Side-chain substitutions in a minibinder for an NtrC family response regulator

The target is a DNA-binding NtrC family response regulator from Rhizobiaceae, possibly a single domain of it: MSSRTVLVAEDDILIRLMLVEALTDDGYHVVQAGTVLEAISAIGRNPTFDAMITDVDMPGSLTGLDLAAMVSSVAPRTEIIVASGRDVSDCVSPSWSFMPKPYSLDRILALLESRLGAPAQNGIVAQAI

The starting binder has 70 residues: MSEEERRRRAAELDDEFLEVFVEKYQEFKRAGGDISEVARRMFSLLRRFARALEAGDDSPPAIIEELRNL

This is the structural model for those sequences.
Amino acid sequence: MSSRTVLVAEDDILIRLMLVEALTDDGYHVVQAGTVLEAISAIGRNPTFDAMITDVDMPGSLTGLDLAAMVSSVAPRTEIIVASGRDVSDCVSPSWSFMPKPYSLDRILALLESRLGAPAQNGIVAQAI
Amino acid sequence: MSEEERRRRAAELDDEFLEVFVEKYQEFKRAGGDISEVARRMFSLLRRFARALEAGDDSPPAIIEELRNL
């Protein structure tokens, strides 16, 4: 793969677009979803994701925690970042990363880099390393 | 069948599949079992369903029924 792929599951369109812009500027390929159902559909259709960033509270009957549990089961190598505006004291998996809201884009990018390594730079070189 | 009608039918089938998907997941979650195996089976069906929709073949309704009977 020429670049790392990130799924962004976030129902707030302004937050979602800011994340997409920041990740794209850092060389990620981004797939966005505004609902858990859209995220489920994206995962089922392929592509494989290197990471997923999900909000907890999204419209519908499933939450971002449900989505994280599903992804952990079907794509265990996908790095999972859960963004929450409340203390998620009963996190079900220590392998997930949690990012409290409000978060800075710099913190999300730094967390992804620490988990995935450097993103693709200028479209040519990072995958060759 | 026109291309617009084909797309509309595919969208209707997709909506139905995802509705059943959510209902089954919630059912298994409420039952308290290990949802890891269930999730893998459900996503295997979703992948087959998505491929069948892309191919335009007759199998999507049967795949939805497989999901209902999971």

The site is mostly helical. The target's Leu37, Ile40, Ile43, Leu62, Met70 and Val74 provide a nonpolar surface, accompanied by Gly44 and by polar residues including Ser41, Arg45, Ser61, Asp66 and Ser73. The binder meets them with two helices. All structures here are computer models, and all binding outcomes are predictions rather than measurements. Each design is made from, and compared with, the working design, meaning the best one so far.

Does changing Phe43 to Leu, in the binder's second helix, make it bind more tightly? No, predicted binding is much weaker. The phenyl ring lies against the target's Ile40, Ile43, Met70 and Val74, whereas leucine reaches only Ile43 and Val74. Both side chains are hydrophobic, so leucine's shape may be what suits this surface poorly.

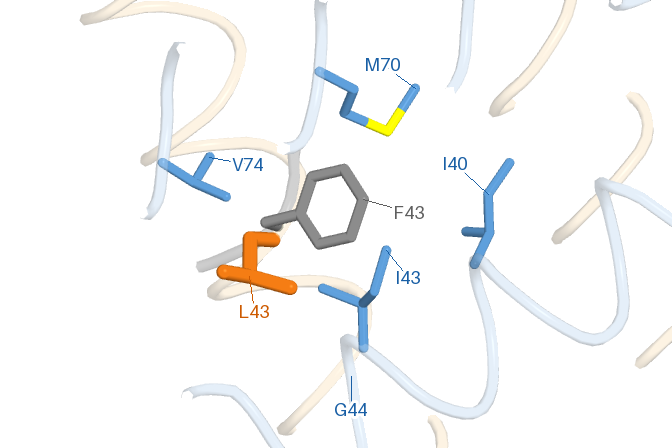
Binder Phe43 to Leu, with the old side chain gray, the new one orange and target Ile40, Ile43, Gly44, Met70 and Val74 blue. These views use one predicted model apiece and draw its polar contacts as dashes; the text follows the consensus of the predictions, so the two can differ.

Are Tyr25 to His and Phe43 to His likely to make the binder stickier? No, it is predicted to be far less sticky. Tyr25, on the first helix, normally rests on the target's Leu62, Asp66 and Met70, sharing Met70 with Phe43. The variant cannot be placed reliably on the target, so its contacts are unknown. Smaller, more polar rings plausibly cover this surface badly, though neither substitution is tested alone.

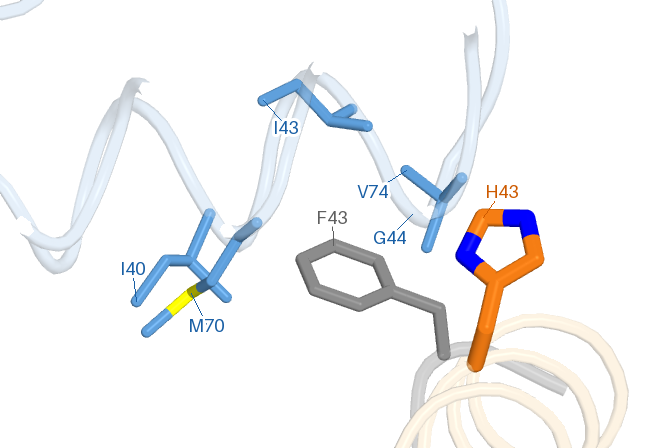
Binder Phe43 to His, overlaid on the earlier design's pose near target Ile40, Ile43, Met70 and Val74.

Would Ser36 to Gln together with Phe43 to Leu strengthen the binder's grip? No, the modelled grip weakens greatly. On the second helix, Ser36 hydrogen-bonds to the target's Ser73, while glutamine merely leans on it. Leucine this time keeps the target's Met70 and Val74 and loses Ile40 and Ile43. Since Leu43 alone is already costly, the result says little about glutamine.

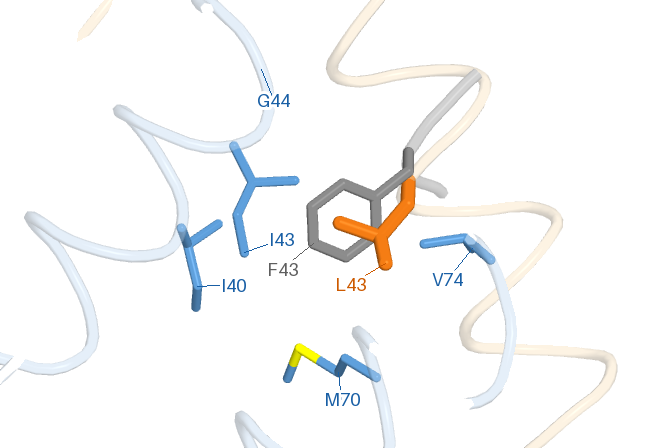
Binder Phe43 to Leu beside target Ile40, Ile43, Met70 and Val74.

Would I regret ordering a binder with Leu18 to Ile and Phe43 to Ile? Probably, as predicted binding gets much worse. On the first helix, Leu18 grazes the target's Leu37, Ile40 and Ser41, and isoleucine settles against Leu37. At binder position 43, isoleucine retains the target's Ile43 and Val74 but gives up Ile40 and Met70, a possible source of the loss. The binder's Arg47 gains a hydrogen bond to the backbone of target Ile43, while Ser36 loses its bond to target Ser73.

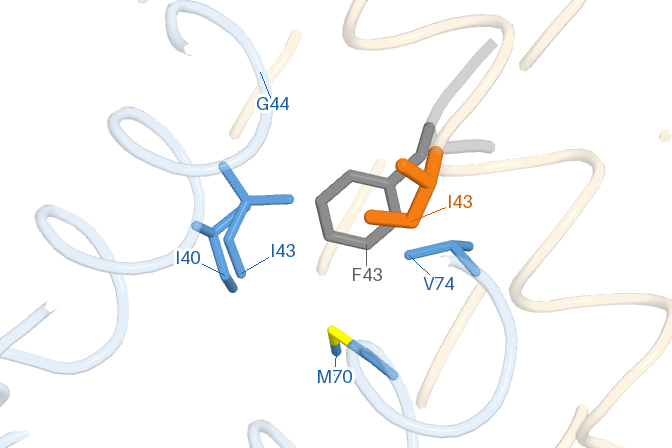
Binder Phe43 to Ile beside target Ile40, Ile43, Met70 and Val74.

Does the binder with Gln26 to Leu and Ser36 to Thr bind more tightly than the working design? No, predicted binding is essentially unchanged, and neither substitution is kept. Leu26, on the first helix, preserves contact with the target's Leu62 but cannot make glutamine's hydrogen bonds to Ser61. Thr36 touches the target's Ser73 without bonding to it. These hydrogen bonds may be worth little, perhaps because water can satisfy the same groups.

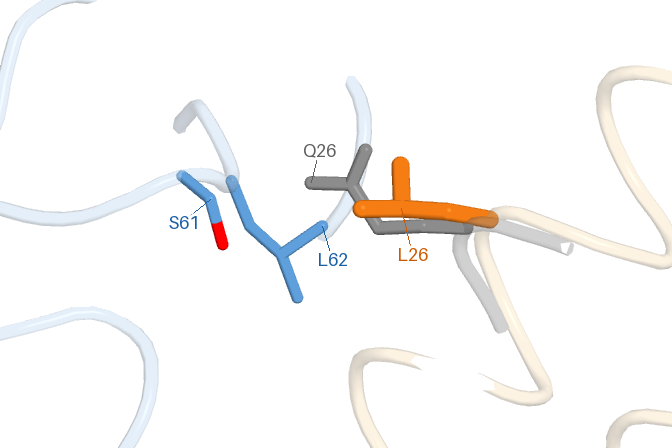
Binder Gln26 to Leu with target Ser61 and Leu62.

Is pairing Ile35 to Val with Phe43 to Tyr likely to make the binder stickier? No, it is expected to be much less sticky. The binder's loop residue 35 loses a faint contact with target Ala69. Tyrosine hydrogen-bonds to the backbone of target Pro47 and keeps Ile43 and Val74, but leaves Ile40 and Met70. The binder's Arg47 and Ala50 engage target Gly44, while Ser36 releases target Ser73. Accommodating the added hydroxyl may shift the binder at the expense of nonpolar packing.

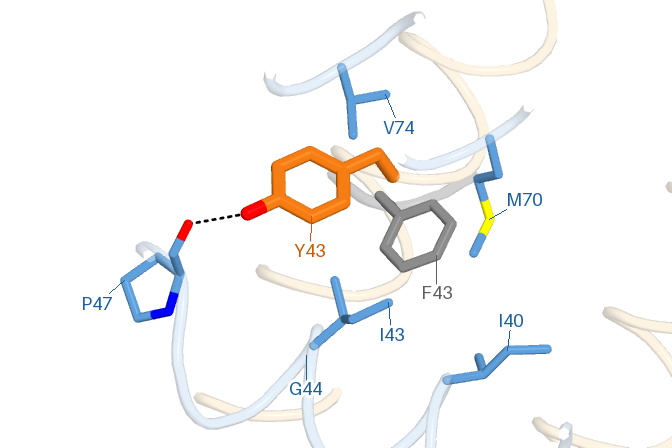
Binder Phe43 to Tyr among target Ile40, Ile43, Pro47, Met70 and Val74.

Would Leu18 to Phe and Arg47 to Lys strengthen the binder's hold? No, computed binding stays roughly where it was, and the working design stands. Phe18 rests against the target's Leu37 and Ser41, and Lys47, on the second helix, against the target's Gly44. The original residues only brush these partners, so closer contact does not necessarily bring a benefit.

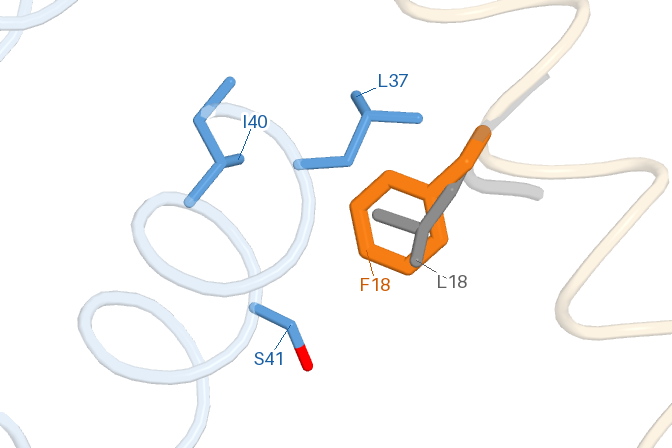
Binder Leu18 to Phe with target Leu37, Ile40 and Ser41.

Is a binder with Asp14 to Glu and Leu46 to Arg one I would regret ordering? Probably, because predicted binding gets worse. On the first helix, the longer acid trades a salt bridge with target Arg45 for a hydrogen bond to Ser41. On the second, Arg46 also bonds to target Ser41 and stays against Gly44, but lacks leucine's contact with Ile40. The new bonds apparently do not repay the lost charge pairing and hydrophobic contact.

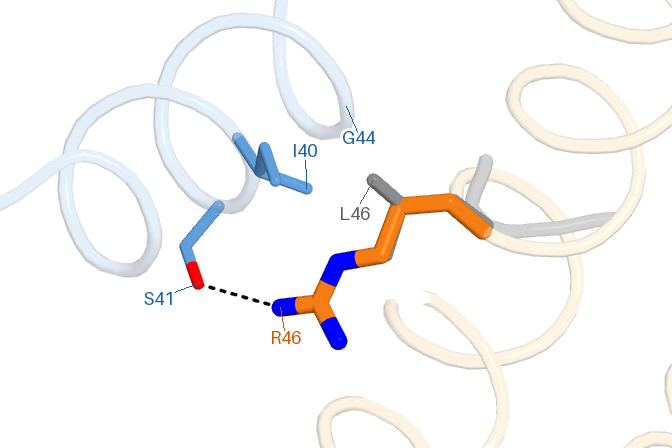
Binder Leu46 to Arg with target Ile40, Ser41 and Gly44.

Do the binder substitutions Tyr25 to Leu and Leu53 to Tyr give tighter binding? No, modelled binding is far weaker. Position 53, on the second helix, has no lasting contact with the target in either form. Leu25 keeps the target's Leu62 and Met70 but loses Asp66. Neighbouring contacts rearrange, with some gains, but the binder's Phe21 leaves target Met70 and its Gln26 leaves target Leu62. This suggests that Tyr25 helps seat the first helix, although an indirect effect of Tyr53 remains possible.

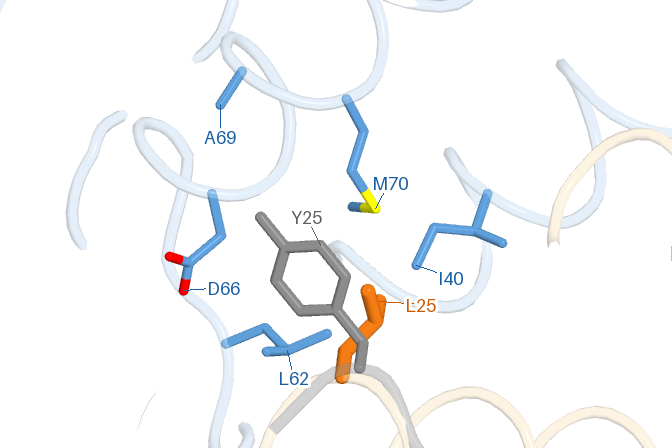
Binder Tyr25 to Leu among target Ile40, Leu62, Asp66, Ala69 and Met70.

Is Lys29 to Ile likely to make the binder stickier? No, it is predicted to be less sticky. Lysine reaches from the first helix to form a salt bridge with the target's Asp66, whereas the shorter, uncharged isoleucine finds no stable partner. The binder's Arg40 also loses contact with target Val74. Because this substitution comes alone, it is good evidence that the charge pair is useful.

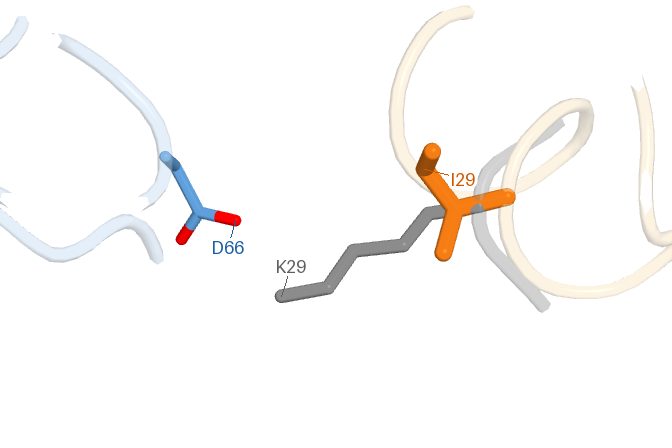
Binder Lys29 to Ile with target Asp66.

Would Phe43 to Val strengthen how the binder grips the target? Yes, predicted binding strengthens, and this becomes the working design. Valine holds the target's Met70 and Val74 while giving up Ile40 and Ile43. Meanwhile the binder's Leu18 closes onto target Ile40 and Ser41, and its Gln26 onto target Ser61. A small residue may let the first helix settle differently. Valine's own contacts do not explain the gain, since leucine touches the same residues in a much poorer design.

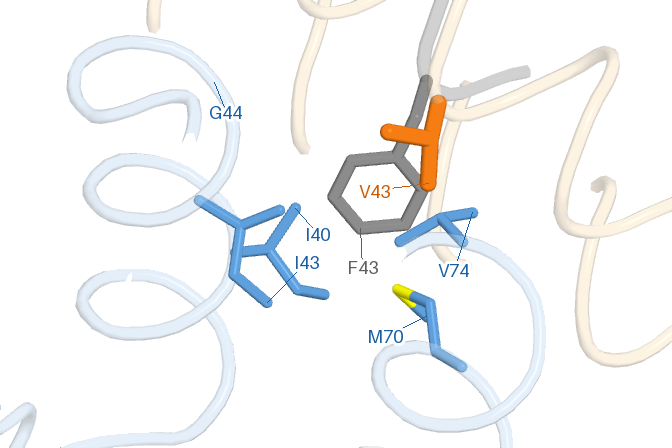
Binder Phe43 to Val beside target Ile40, Ile43, Met70 and Val74.

Would I regret ordering this binder with Leu18 to Lys and Val43 to Ala? Probably, since computed binding gets far worse. In the working design, Leu18 covers the target's Ile40 and Ser41, and Val43 covers its Met70 and Val74. The variant has no dependable bound arrangement. Placing a charge by a nonpolar patch while trimming another contact to a methyl group may leave too little hydrophobic packing.

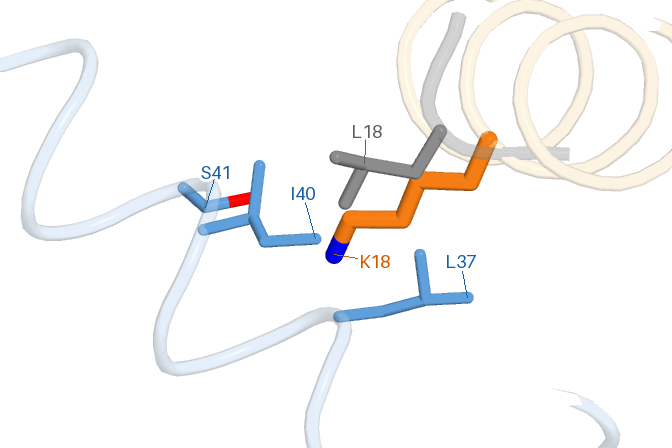
Binder Leu18 to Lys with target Leu37, Ile40 and Ser41.

Does the binder with Ala39 to Val and Glu54 to Asp bind more tightly than the working design? Yes, it is predicted to bind more tightly, and both second-helix substitutions are carried forward. Valine extends alanine's contact with target Met70 to include Ser73. Aspartate forms a salt bridge with target Arg45, where glutamate has no consistent partner. The binder's Tyr25 and Arg40 also gain hydrogen bonds to target Asp66 and the Ser73 backbone, respectively, though some packing elsewhere is lost. Fuller packing at position 39 and the new charge pair could each contribute.

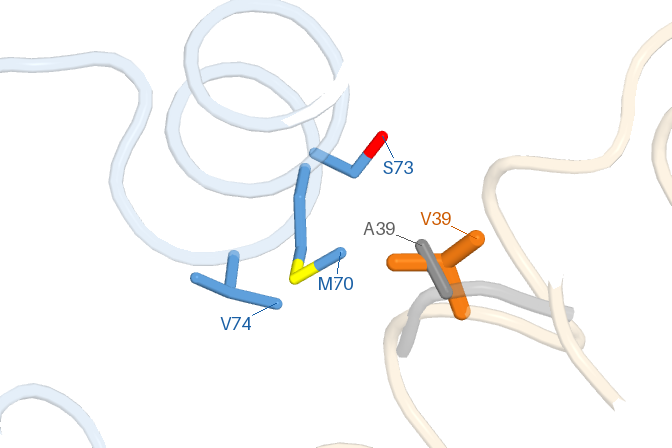
Binder Ala39 to Val with target Met70, Ser73 and Val74.

Are Phe21 to Val and Leu46 to Ala likely to make the binder stickier? No, it is expected to be far less sticky. Phe21, on the first helix, spans the target's Ile40 and Met70, while Leu46 lies across the target's Ile40, Ile43 and Gly44. With both shortened, the model finds no trustworthy placement. A likely reason is that both helices lose their cover over target Ile40 at once.

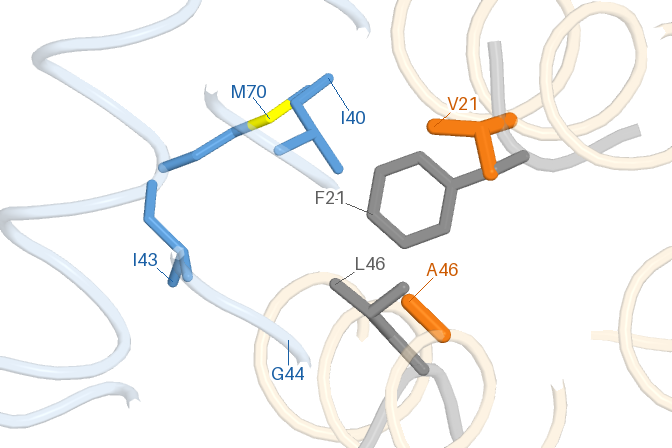
Binder Leu46 to Ala and Phe21 to Val near target Ile40, Ile43, Gly44 and Met70.

Would Val43 to Phe with Ala50 to Gln strengthen the binder's grip? Yes, modelled binding strengthens, and both enter the working design. Val43 by now touches only target Val74, and phenylalanine adds Ile40, Ile43 and Met70. Further along the second helix, Ala50 simply rests on target Arg45. Glutamine lies against Gly44 and Arg45 and hydrogen-bonds to Ser41 and to the backbones of Ser41 and Arg45, a role suited to an amide that both donates and accepts. The binder's Asp14 loses its salt bridge to target Arg45. Valine's earlier advantage over phenylalanine hints that Gln50 matters, but the background has changed and neither substitution is isolated here.

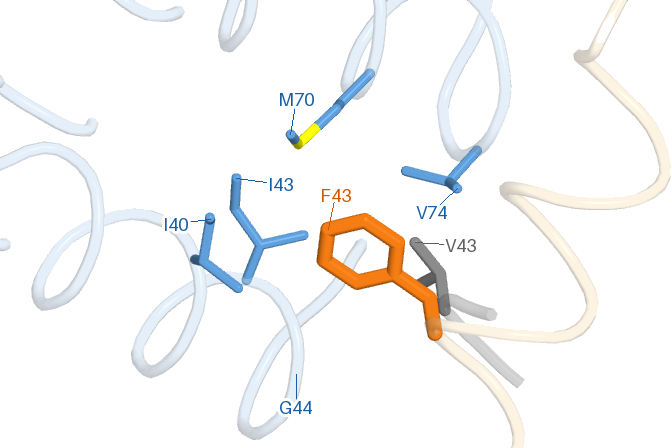
Binder Val43 to Phe beside target Ile40, Ile43, Met70 and Val74.

Is a binder with Arg47 to Pro and Gln50 to Met something I would regret ordering? Probably, as predicted binding falls sharply. Arg47 hydrogen-bonds to the target backbone at Gly44 and Arg45, whereas proline only skims Gly44 and tends to disrupt helices. Methionine touches target Ser41 and Arg45 but makes none of glutamine's hydrogen bonds, and the binder's Asp54 loses its salt bridge. Lost polar contacts, a distorted helix or both could be responsible.

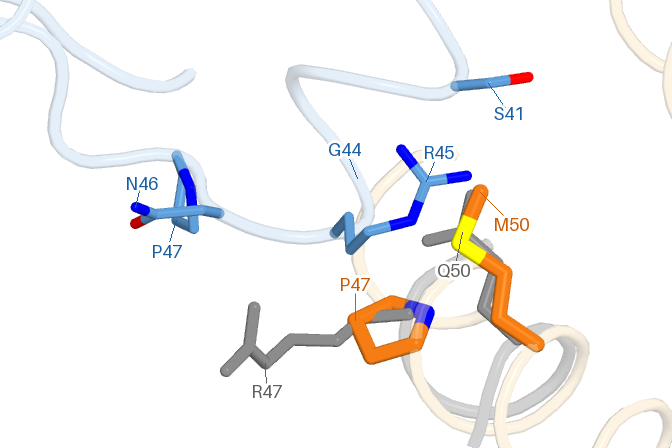
Binder Gln50 to Met and Arg47 to Pro near target Ser41, Gly44, Arg45, Asn46 and Pro47.

Does the binder with Phe21 to Ser and Leu46 to Ile bind more tightly? No, computed binding is much weaker. Serine retains none of the ring's contact with target Ile40 and Met70, and isoleucine scarcely reaches Ile40 and Gly44, where leucine sits firmly. The binder's Arg40 also loses packing against target Ser73, and its Arg47 a bond to target Gly44. Reduced hydrophobic cover is again the likely cause, though positions 21 and 46 cannot be judged separately.

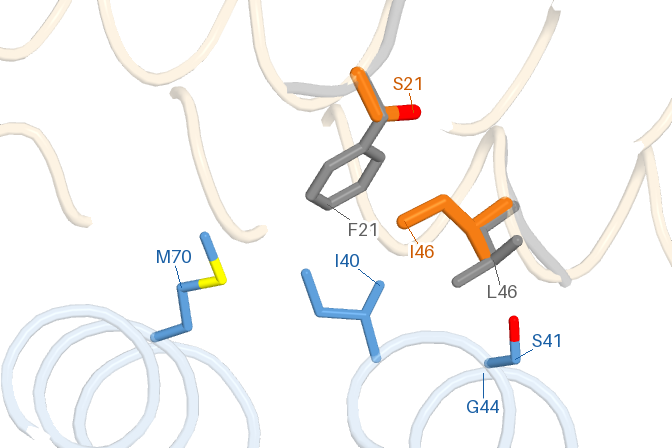
Binder Leu46 to Ile and Phe21 to Ser near target Ile40, Ser41, Gly44 and Met70.

The best design overall differs from the start by Ala39 to Val, Ala50 to Gln and Glu54 to Asp. Its predicted binding is far better than the starting binder's, and its interface is modelled with confidence. Its sequence is: MSEEERRRRAAELDDEFLEVFVEKYQEFKRAGGDISEVVRRMFSLLRRFQRALDAGDDSPPAIIEELRNL

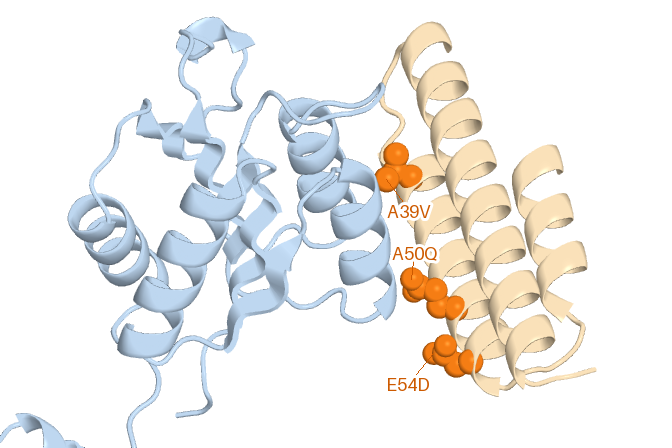
The whole final complex, with the target pale blue, the binder pale orange and side chains that differ from the start as orange spheres.

The predictions favor a binder that covers the target's Ile40, Ile43, Leu62, Met70 and Val74 with well-fitted hydrophobic groups: aromatic Phe21, Tyr25 and Phe43, supported by aliphatic Val22, Val39 and Leu46. Binder position 43 follows no simple size rule. Phenylalanine and valine each appear in improved designs, while leucine is costly, and isoleucine, tyrosine, histidine and alanine all fare poorly in paired substitutions.

Around that core, the predictions favor complementary polar side chains: a positive Lys29 for target Asp66, a negative Asp54 for target Arg45, and Arg47 and Gln50 to hydrogen-bond with the target's Ser41, Gly44 and Arg45. Binder positions 26 and 36 appear more forgiving. The changes to avoid are shrinking positions 21 and 46 together, replacing Tyr25 with a smaller residue, removing the charge at 29 and, on evidence from pairs, putting charges at 18 or 46 or proline in the second helix.